# Designing a nanobody against a rotifer fibronectin type-III domain: a design review

The target is a fibronectin type-III domain-containing protein from Eurotatoria; the sequence may be one domain of it. The binder is a nanobody, numbered sequentially along the chain shown.

Target sequence: MKILDTPEGPLGISEIKPDSCVLTWKPPKNDGGSPISNYIIEKFDTKKGDWQKVSSFCRVPFYEVTGLNEGSEYKFRVSAENIYGQSTPLECEKPIIAKHPFSMFN

Starting nanobody: QVQLVESGGGLVQAGGSLRLSCAASRSIFKEYLIGWYRQAPGKQRELVADIISQGSPFYADSVKGRFTIARDNAKNTAYLQMNSLKPEDTAVYYCNARNYIGKILRLWGQGTQVTVSS

Structure prediction before any mutation:
Amino acid sequence: MKILDTPEGPLGISEIKPDSCVLTWKPPKNDGGSPISNYIIEKFDTKKGDWQKVSSFCRVPFYEVTGLNEGSEYKFRVSAENIYGQSTPLECEKPIIAKHPFSMFN
Amino acid sequence: QVQLVESGGGLVQAGGSLRLSCAASRSIFKEYLIGWYRQAPGKQRELVADIISQGSPFYADSVKGRFTIARDNAKNTAYLQMNSLKPEDTAVYYCNARNYIGKILRLWGQGTQVTVSS
């Protein structure tokens, strides 16, 4: 039996707000012979230095992250999980800053 | 615009069975997480079961082994087979659908009453 593949990238980050953003990805190409149970979502505040779980039970290939600190810089990663274990994570290519959308930009 | 319509609720004796249906007004099943929630009087709405095309179904502990969620993509319908019903299953049951289409989309049905008499 095969290990579950990493979620397919890129790990998209959109709808960036002072306290939230939306992550998107694609399911792994190969589930190792068992359907995906969930995704595990983690955030990394680049000034504080540790990965923290945002969700350990996301059922869909997208997630609204809330509770971000305005002005802080974050990275994110997503792993898939099935009955056989947890995949290696898909990481975002660039960090983001939790701030108001540029549409307010003069 | 997508609408969700529940059916199949009613009054049933303890130990009985019901099958709930959730019909969507267009083809959403492949891309959406489809779920059933329930809300008893004076309680918060709780997730009962959900299903998505690339993943295993999920069941709340309180219903595992008694309830089965299924989908029929050709009919745009999801089902909740409820067996061995108990009075504590009495609630309004809501169908829910979630997807991302440039924003997070959440759809709710109007609910169907399930009443289990002892």

All structures and binding outcomes here are computed predictions, not measurements.

The target site has two characters. One part is a strand surface where V22, T24 and F62 offer greasy and aromatic contact, with S14, E15 and E64 at its edges. The other is a run of loop and strand residues, P27, P35, I36, S37, R59, V60 and P61, which mixes nonpolar side chains, exposed backbone and one positive charge, R59.

The starting nanobody meets the first part with CDR3: Y100 lies against V22, T24 and F62 and hydrogen-bonds to S14, while I104 covers V22, F62 and E64. CDR2 handles most of the second. D50 forms a salt bridge with R59, F58 rests against F57 and R59, Q54 touches P27, and S56 makes backbone hydrogen bonds to I36 and R59. L33 in CDR1 adds contact with R59 and V60. This design is the first incumbent.

## Variant 1: I52→K and G102→T

Mutations I52→K in CDR2 and G102→T in CDR3 are together predicted to be severely damaging, and the incumbent stays. In the incumbent, I52 lightly touches R59, V60 and P61, and G102 grazes E15. The variant has no reliable modelled placement, so its new contacts cannot be read. A likely problem is that K52 brings a positive charge towards R59, which is also positive.

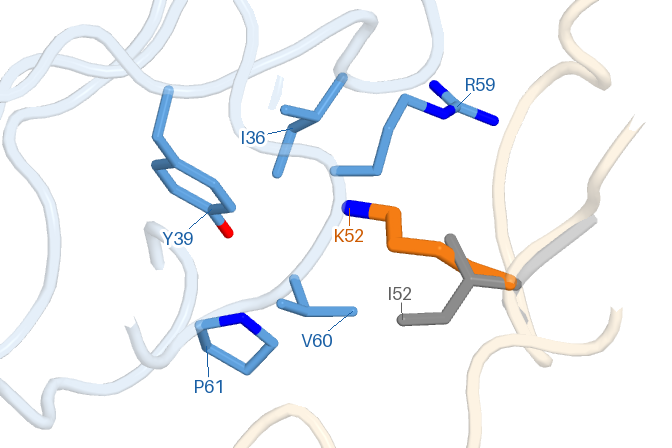
Close-up of I52→K, with the variant laid onto the earlier design's pose: old side chain gray, new one orange, and target residues I36, Y39, R59, V60 and P61 blue. Throughout, dashed lines are the polar contacts of just the one model drawn; only those that persist from model to model count as bonds in the text.

## Variant 2: G102→K and I104→L

This variant pairs two CDR3 mutations, G102→K and I104→L. It comes out far behind in the prediction and is dropped. I104 is a central hydrophobic contact, lying against V22, F62 and E64; G102 only brushes E15. The model cannot place the variant dependably. Leucine is as greasy as isoleucine but shaped differently, so a poorer fit at 104 is possible. K102 could in principle suit acidic E15, yet no benefit shows.

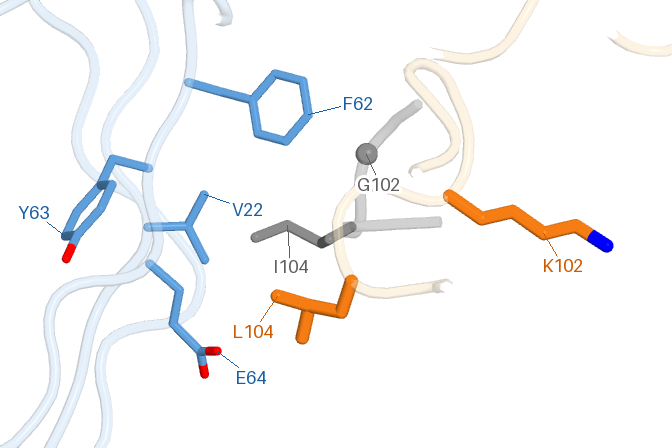
Close-up of I104→L and G102→K, with target residues V22, F62, Y63 and E64.

## Variant 3: F58→Q, G102→W and I104→V

With F58→Q in CDR2 and G102→W and I104→V in CDR3, the variant is predicted to bind much more weakly. The incumbent remains unchanged. F58 sits against F57 and R59 of the target, and I104 against V22, F62 and E64. Again the predicted pose is too uncertain to show what replaces them. Valine is smaller than isoleucine and may fill less of the space at 104, but three mutations moved together and none can be blamed alone.

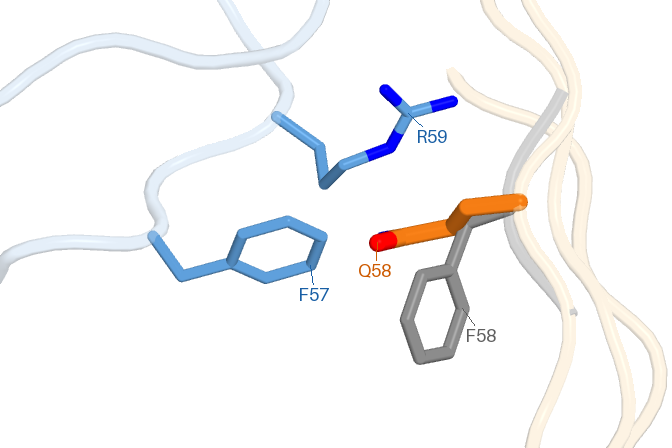
Close-up of F58→Q, with the variant laid onto the earlier design's pose and target residues F57 and R59.

## Variant 4: N99→I and G102→R

Mutations N99→I and G102→R, both in CDR3, give a plain predicted loss, so neither is kept. N99 makes slight contact with F62 and G102 with E15. The variant's position on the target is not predicted with confidence, and such faint starting contacts do not explain the result.

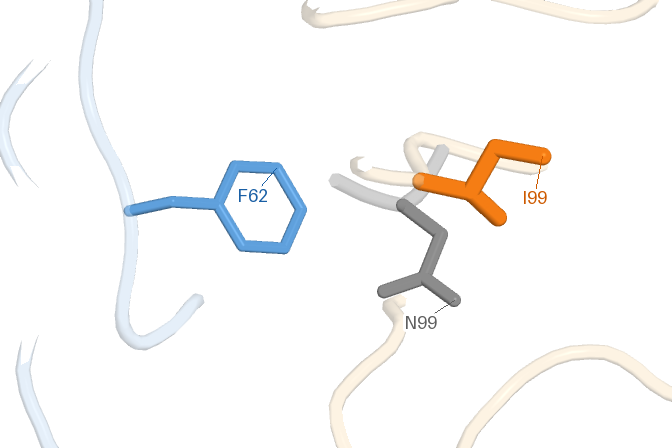
Close-up of N99→I, with target residue F62.

## Variant 5: R98→L and K103→F

Here R98→L and K103→F change two more CDR3 positions, and the pair is predicted to be advantageous. Both mutations carry forward into a new incumbent. R98 had only slight contact with F62; L98 settles against V60 and F62. Exchanging a charged side chain for a greasy one plausibly suits these two hydrophobic neighbors. F103 touches E15 as lightly as K103 did, so its share of the gain is unclear.

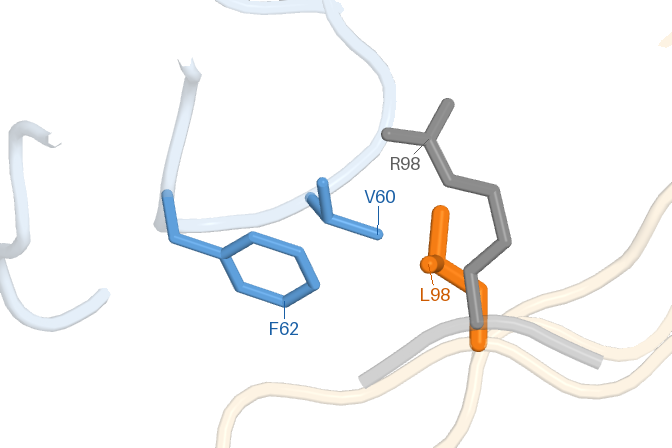
Close-up of R98→L, with target residues V60 and F62.

## Variant 6: Q54→M and Y100→L

Mutations Q54→M in CDR2 and Y100→L in CDR3 produce a large predicted loss, and the incumbent holds. Q54 rests against P27. Y100 does more: it covers V22, T24 and F62 and hydrogen-bonds to S14. The variant lacks a trustworthy pose. Leucine is hydrophobic but has neither an aromatic ring nor a hydroxyl, so it probably cannot replace both parts of tyrosine's role.

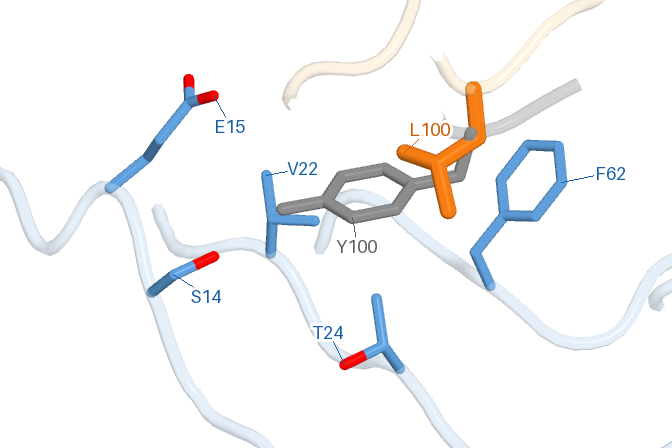
Close-up of Y100→L, with target residues S14, E15, V22, T24 and F62.

## Variant 7: G55→D and S56→R

Two neighboring CDR2 mutations, G55→D and S56→R, are predicted to be severely damaging together. They are not adopted. G55 lightly meets P35 and I36, whereas D55 has no lasting contact with the target. R56 reaches P35 and keeps the backbone hydrogen bond to R59, but the backbone pairing between S56 and I36 disappears. The bulk and charge added at these two small residues may disturb the close approach of CDR2.

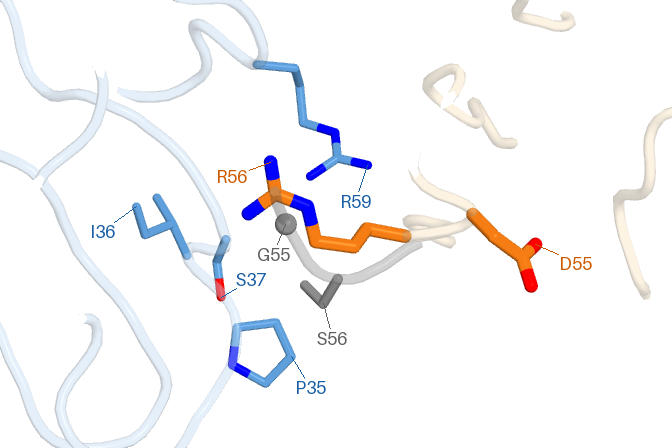
Close-up of S56→R and G55→D, with target residues P35, I36, S37 and R59.

## Variant 8: I52→N, F58→Q and N99→L

This variant combines I52→N and F58→Q in CDR2 with N99→L in CDR3, and it comes out ahead in the prediction. All three mutations join the incumbent. I52 was resting on V60; the N52 side chain instead hydrogen-bonds to the backbone of I36 and lies against R59. Q58 keeps contact with R59 but gives up F57, and L99 still only grazes F62.

Nearby, E31 gains P61 and S56 gains S37, while L33 loses V60 and S56 loses its backbone pairing with I36. The new polar bond at 52 is a plausible contributor, though the three mutations are not separated.

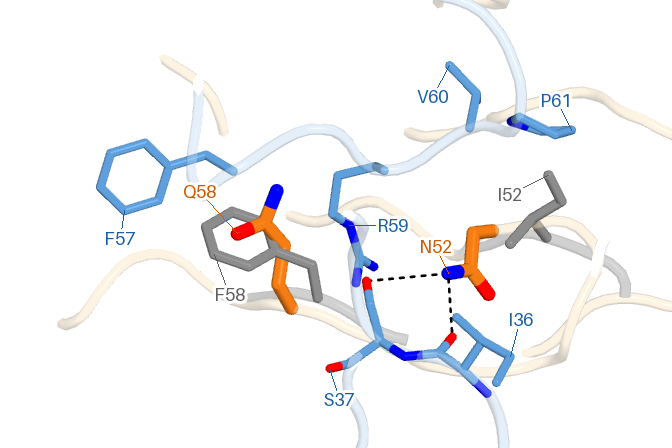
Close-up of I52→N and F58→Q, with target residues I36, S37, F57, R59, V60 and P61.

## Variant 9: E31→Y and I101→L

With E31→Y in CDR1 and I101→L in CDR3, the variant is predicted to bind more weakly. The incumbent is retained. E31 sits against P61, but Y31 holds no steady contact. Position 101 has none before or after. The neighboring Y32 picks up V60, P61 and F62, so the contacts alone do not account for the loss.

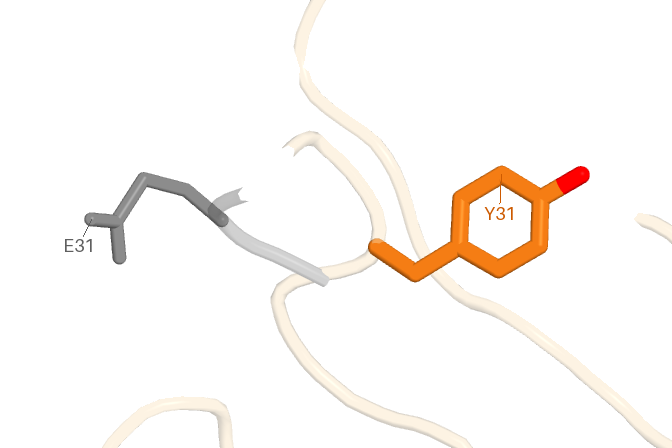
Close-up of E31→Y, with the old binder laid onto the new pose and no target residue close enough to be drawn.

## Variant 10: E31→D, S56→T and P57→Y

E31→D in CDR1 joins S56→T and P57→Y in CDR2, and the combination suffers a large predicted loss. None of the three is carried on. D31 loses P61, perhaps because its side chain is shorter than glutamate's. T56 stays against S37 but loses the backbone hydrogen bond to R59, and N52 loses its bond to the I36 backbone. Y57 touches R59 no more firmly than P57 did.

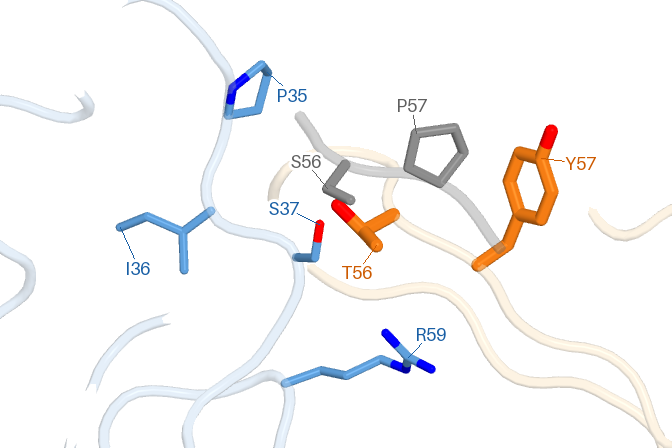
Close-up of S56→T and P57→Y, with target residues P35, I36, S37 and R59.

## Variant 11: L33→P and Q58→S

Mutations L33→P in CDR1 and Q58→S in CDR2 are predicted to be strongly damaging, leaving the incumbent in place. L33 and Q58 both rest against R59. No clear pose emerges for the variant. Proline restricts the backbone and serine is much shorter than glutamine, so support around R59 may suffer from either change.

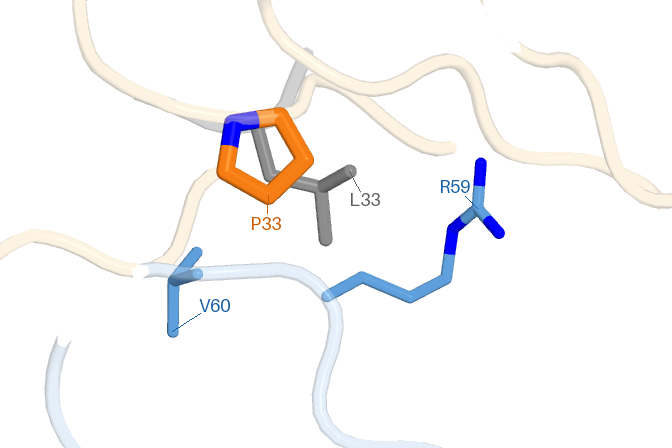
Close-up of L33→P, with target residues R59 and V60.

## Variant 12: S56→Q and P57→Y

The CDR2 mutations S56→Q and P57→Y put this variant far behind in the prediction, and it goes no further. S56 lies against S37 while its backbone hydrogen-bonds to R59; P57 makes only slight contact with R59. The variant's modelled position is unreliable. Both replacements are larger than the originals, and crowding is a reasonable suspicion.

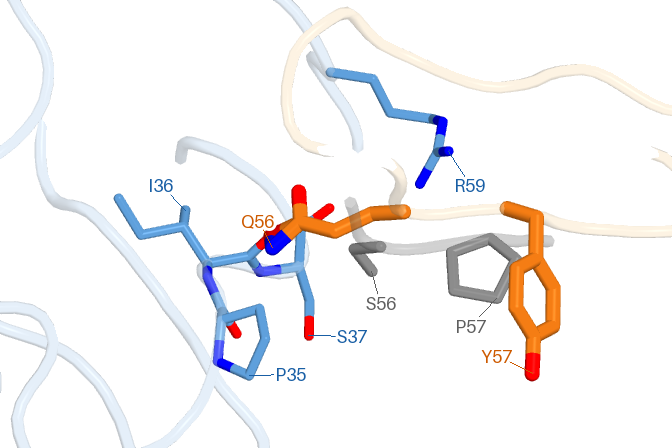
Close-up of S56→Q and P57→Y, with target residues P35, I36, S37 and R59.

## Variant 13: Y32→Q, G55→S and L98→R

Y32→Q in CDR1, G55→S in CDR2 and L98→R in CDR3 together bring a plain predicted loss. The incumbent keeps all three original residues. Q32 grazes V60 as Y32 did, S55 drops a slight contact with P35, and L33 gains V60. R98, a return to the starting residue, still lies against F62. A charged side chain is probably a poorer match than leucine for that aromatic surface.

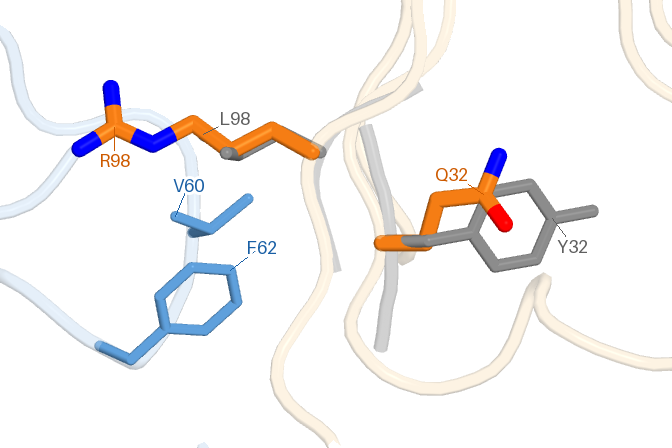
Close-up of L98→R and Y32→Q, with target residues V60 and F62.

## Variant 14: E31→N and S53→A

Mutations E31→N in CDR1 and S53→A in CDR2 yield a predicted gain, and both enter the new incumbent. N31 rests against P61 just as E31 did, and position 53 has no steady target contact with either residue. N31 removes a negative charge, but the unchanged contacts do not show why the variant improves.

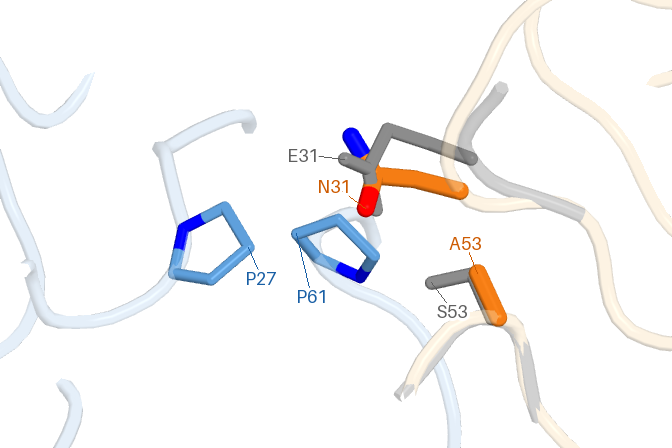
Close-up of E31→N and S53→A, with target residues P27 and P61.

## Variant 15: D50→Q and N52→L

D50→Q and N52→L alter two polar CDR2 positions, with a large predicted loss as the result. The incumbent is unchanged. D50 holds the salt bridge to R59, and the N52 side chain hydrogen-bonds to the I36 backbone. The variant cannot be placed with confidence. Glutamine has no charge to pair with R59, and leucine cannot make the hydrogen bond, so both losses are plausible causes.

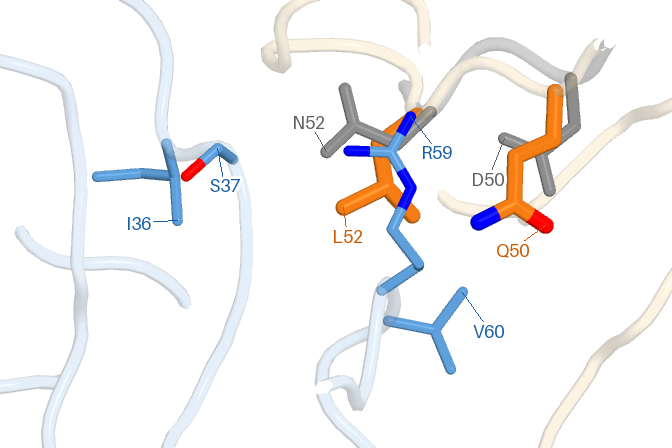
Close-up of N52→L and D50→Q, with the variant laid onto the earlier design's pose and target residues I36, S37, R59 and V60.

## Variant 16: D50→A and I51→E

With D50→A and I51→E, both in CDR2, the variant is predicted to be far weaker than the incumbent, which survives. D50 is the salt-bridge partner of R59, and I51 touches R59 only lightly. The model again offers no dependable pose. Alanine removes the charge at 50; E51 supplies one next door, but evidently not as a predicted substitute.

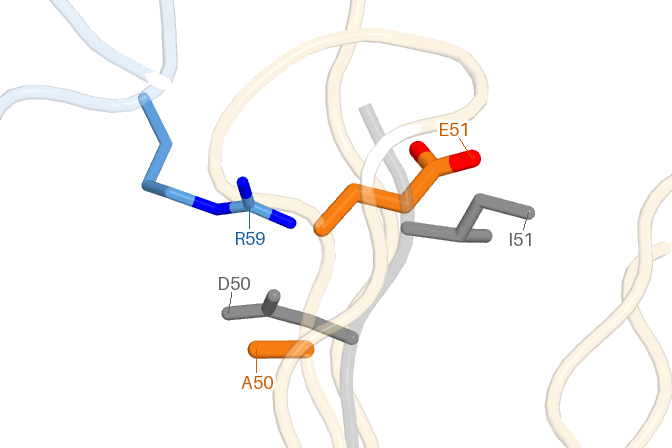
Close-up of D50→A and I51→E, with the variant laid onto the earlier design's pose and target residue R59.

## Variant 17: N52→T and Y100→R

N52→T in CDR2 and Y100→R in CDR3 are predicted to be severely damaging as a pair, so neither is accepted. T52 rests against R59 but loses the side-chain hydrogen bond to the I36 backbone. S56 makes such a bond instead, giving up S37. R100 still covers T24 and F62, as Y100 does in the incumbent. Putting a charge in place of an aromatic ring there may be costly even though the contacts persist.

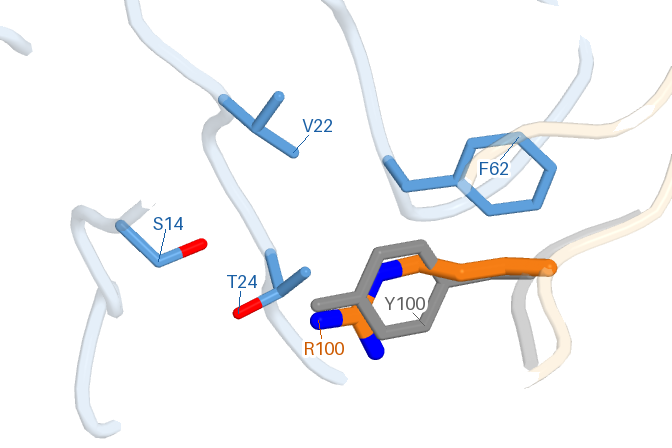
Close-up of Y100→R, with target residues S14, V22, T24 and F62.

## The final design

The overall best is the incumbent set by variant 14. It carries E31→N, I52→N, S53→A, F58→Q, R98→L, N99→L and K103→F, and its predicted advantage over the starting nanobody is large.

Final nanobody: QVQLVESGGGLVQAGGSLRLSCAASRSIFKNYLIGWYRQAPGKQRELVADINAQGSPQYADSVKGRFTIARDNAKNTAYLQMNSLKPEDTAVYYCNALLYIGFILRLWGQGTQVTVSS

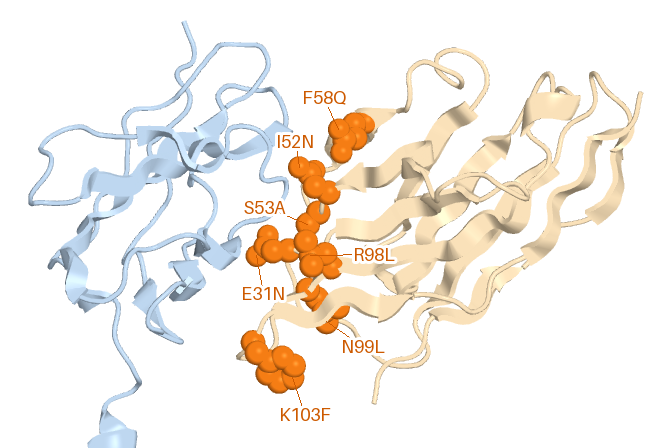
The whole final complex, with the target pale blue, the binder pale orange, and the side chains that differ from the start shown as orange spheres.

## What this target wants from a binder

The predictions favor an acidic residue at binder position 50, facing R59 of the target. D50 holds a salt bridge there, and both uncharged replacements accompany large losses, though each came with a second mutation. Near it, position 52 favors asparagine, whose side chain bonds to the I36 backbone. Lysine, leucine and threonine all appear in losing combinations.

On the strand surface, the predictions favor a tyrosine at 100 over T24 and F62, and an isoleucine at 104 against V22, F62, Y63 and E64. Even leucine or valine at 104 coincides with a large loss. Leucine at 98 suits F62 better than arginine in two comparisons, both with other mutations present.

Position 56 favors a small serine, beside S37 and with its backbone bonded to R59; arginine, threonine and glutamine all fall behind in company. L33 and Q58 add contact with R59. Glutamine at 58 appears in both a losing and a winning combination, so its value seems to depend on context. At 31, asparagine is favored beside P61, for reasons the contacts do not reveal.

The predictions advise against adding bulk or charge at G55 and S56, against proline at 33, and against filling G102, where every replacement tried sits in a losing variant. Because mutations were always combined, these are preferences to test singly, not settled rules.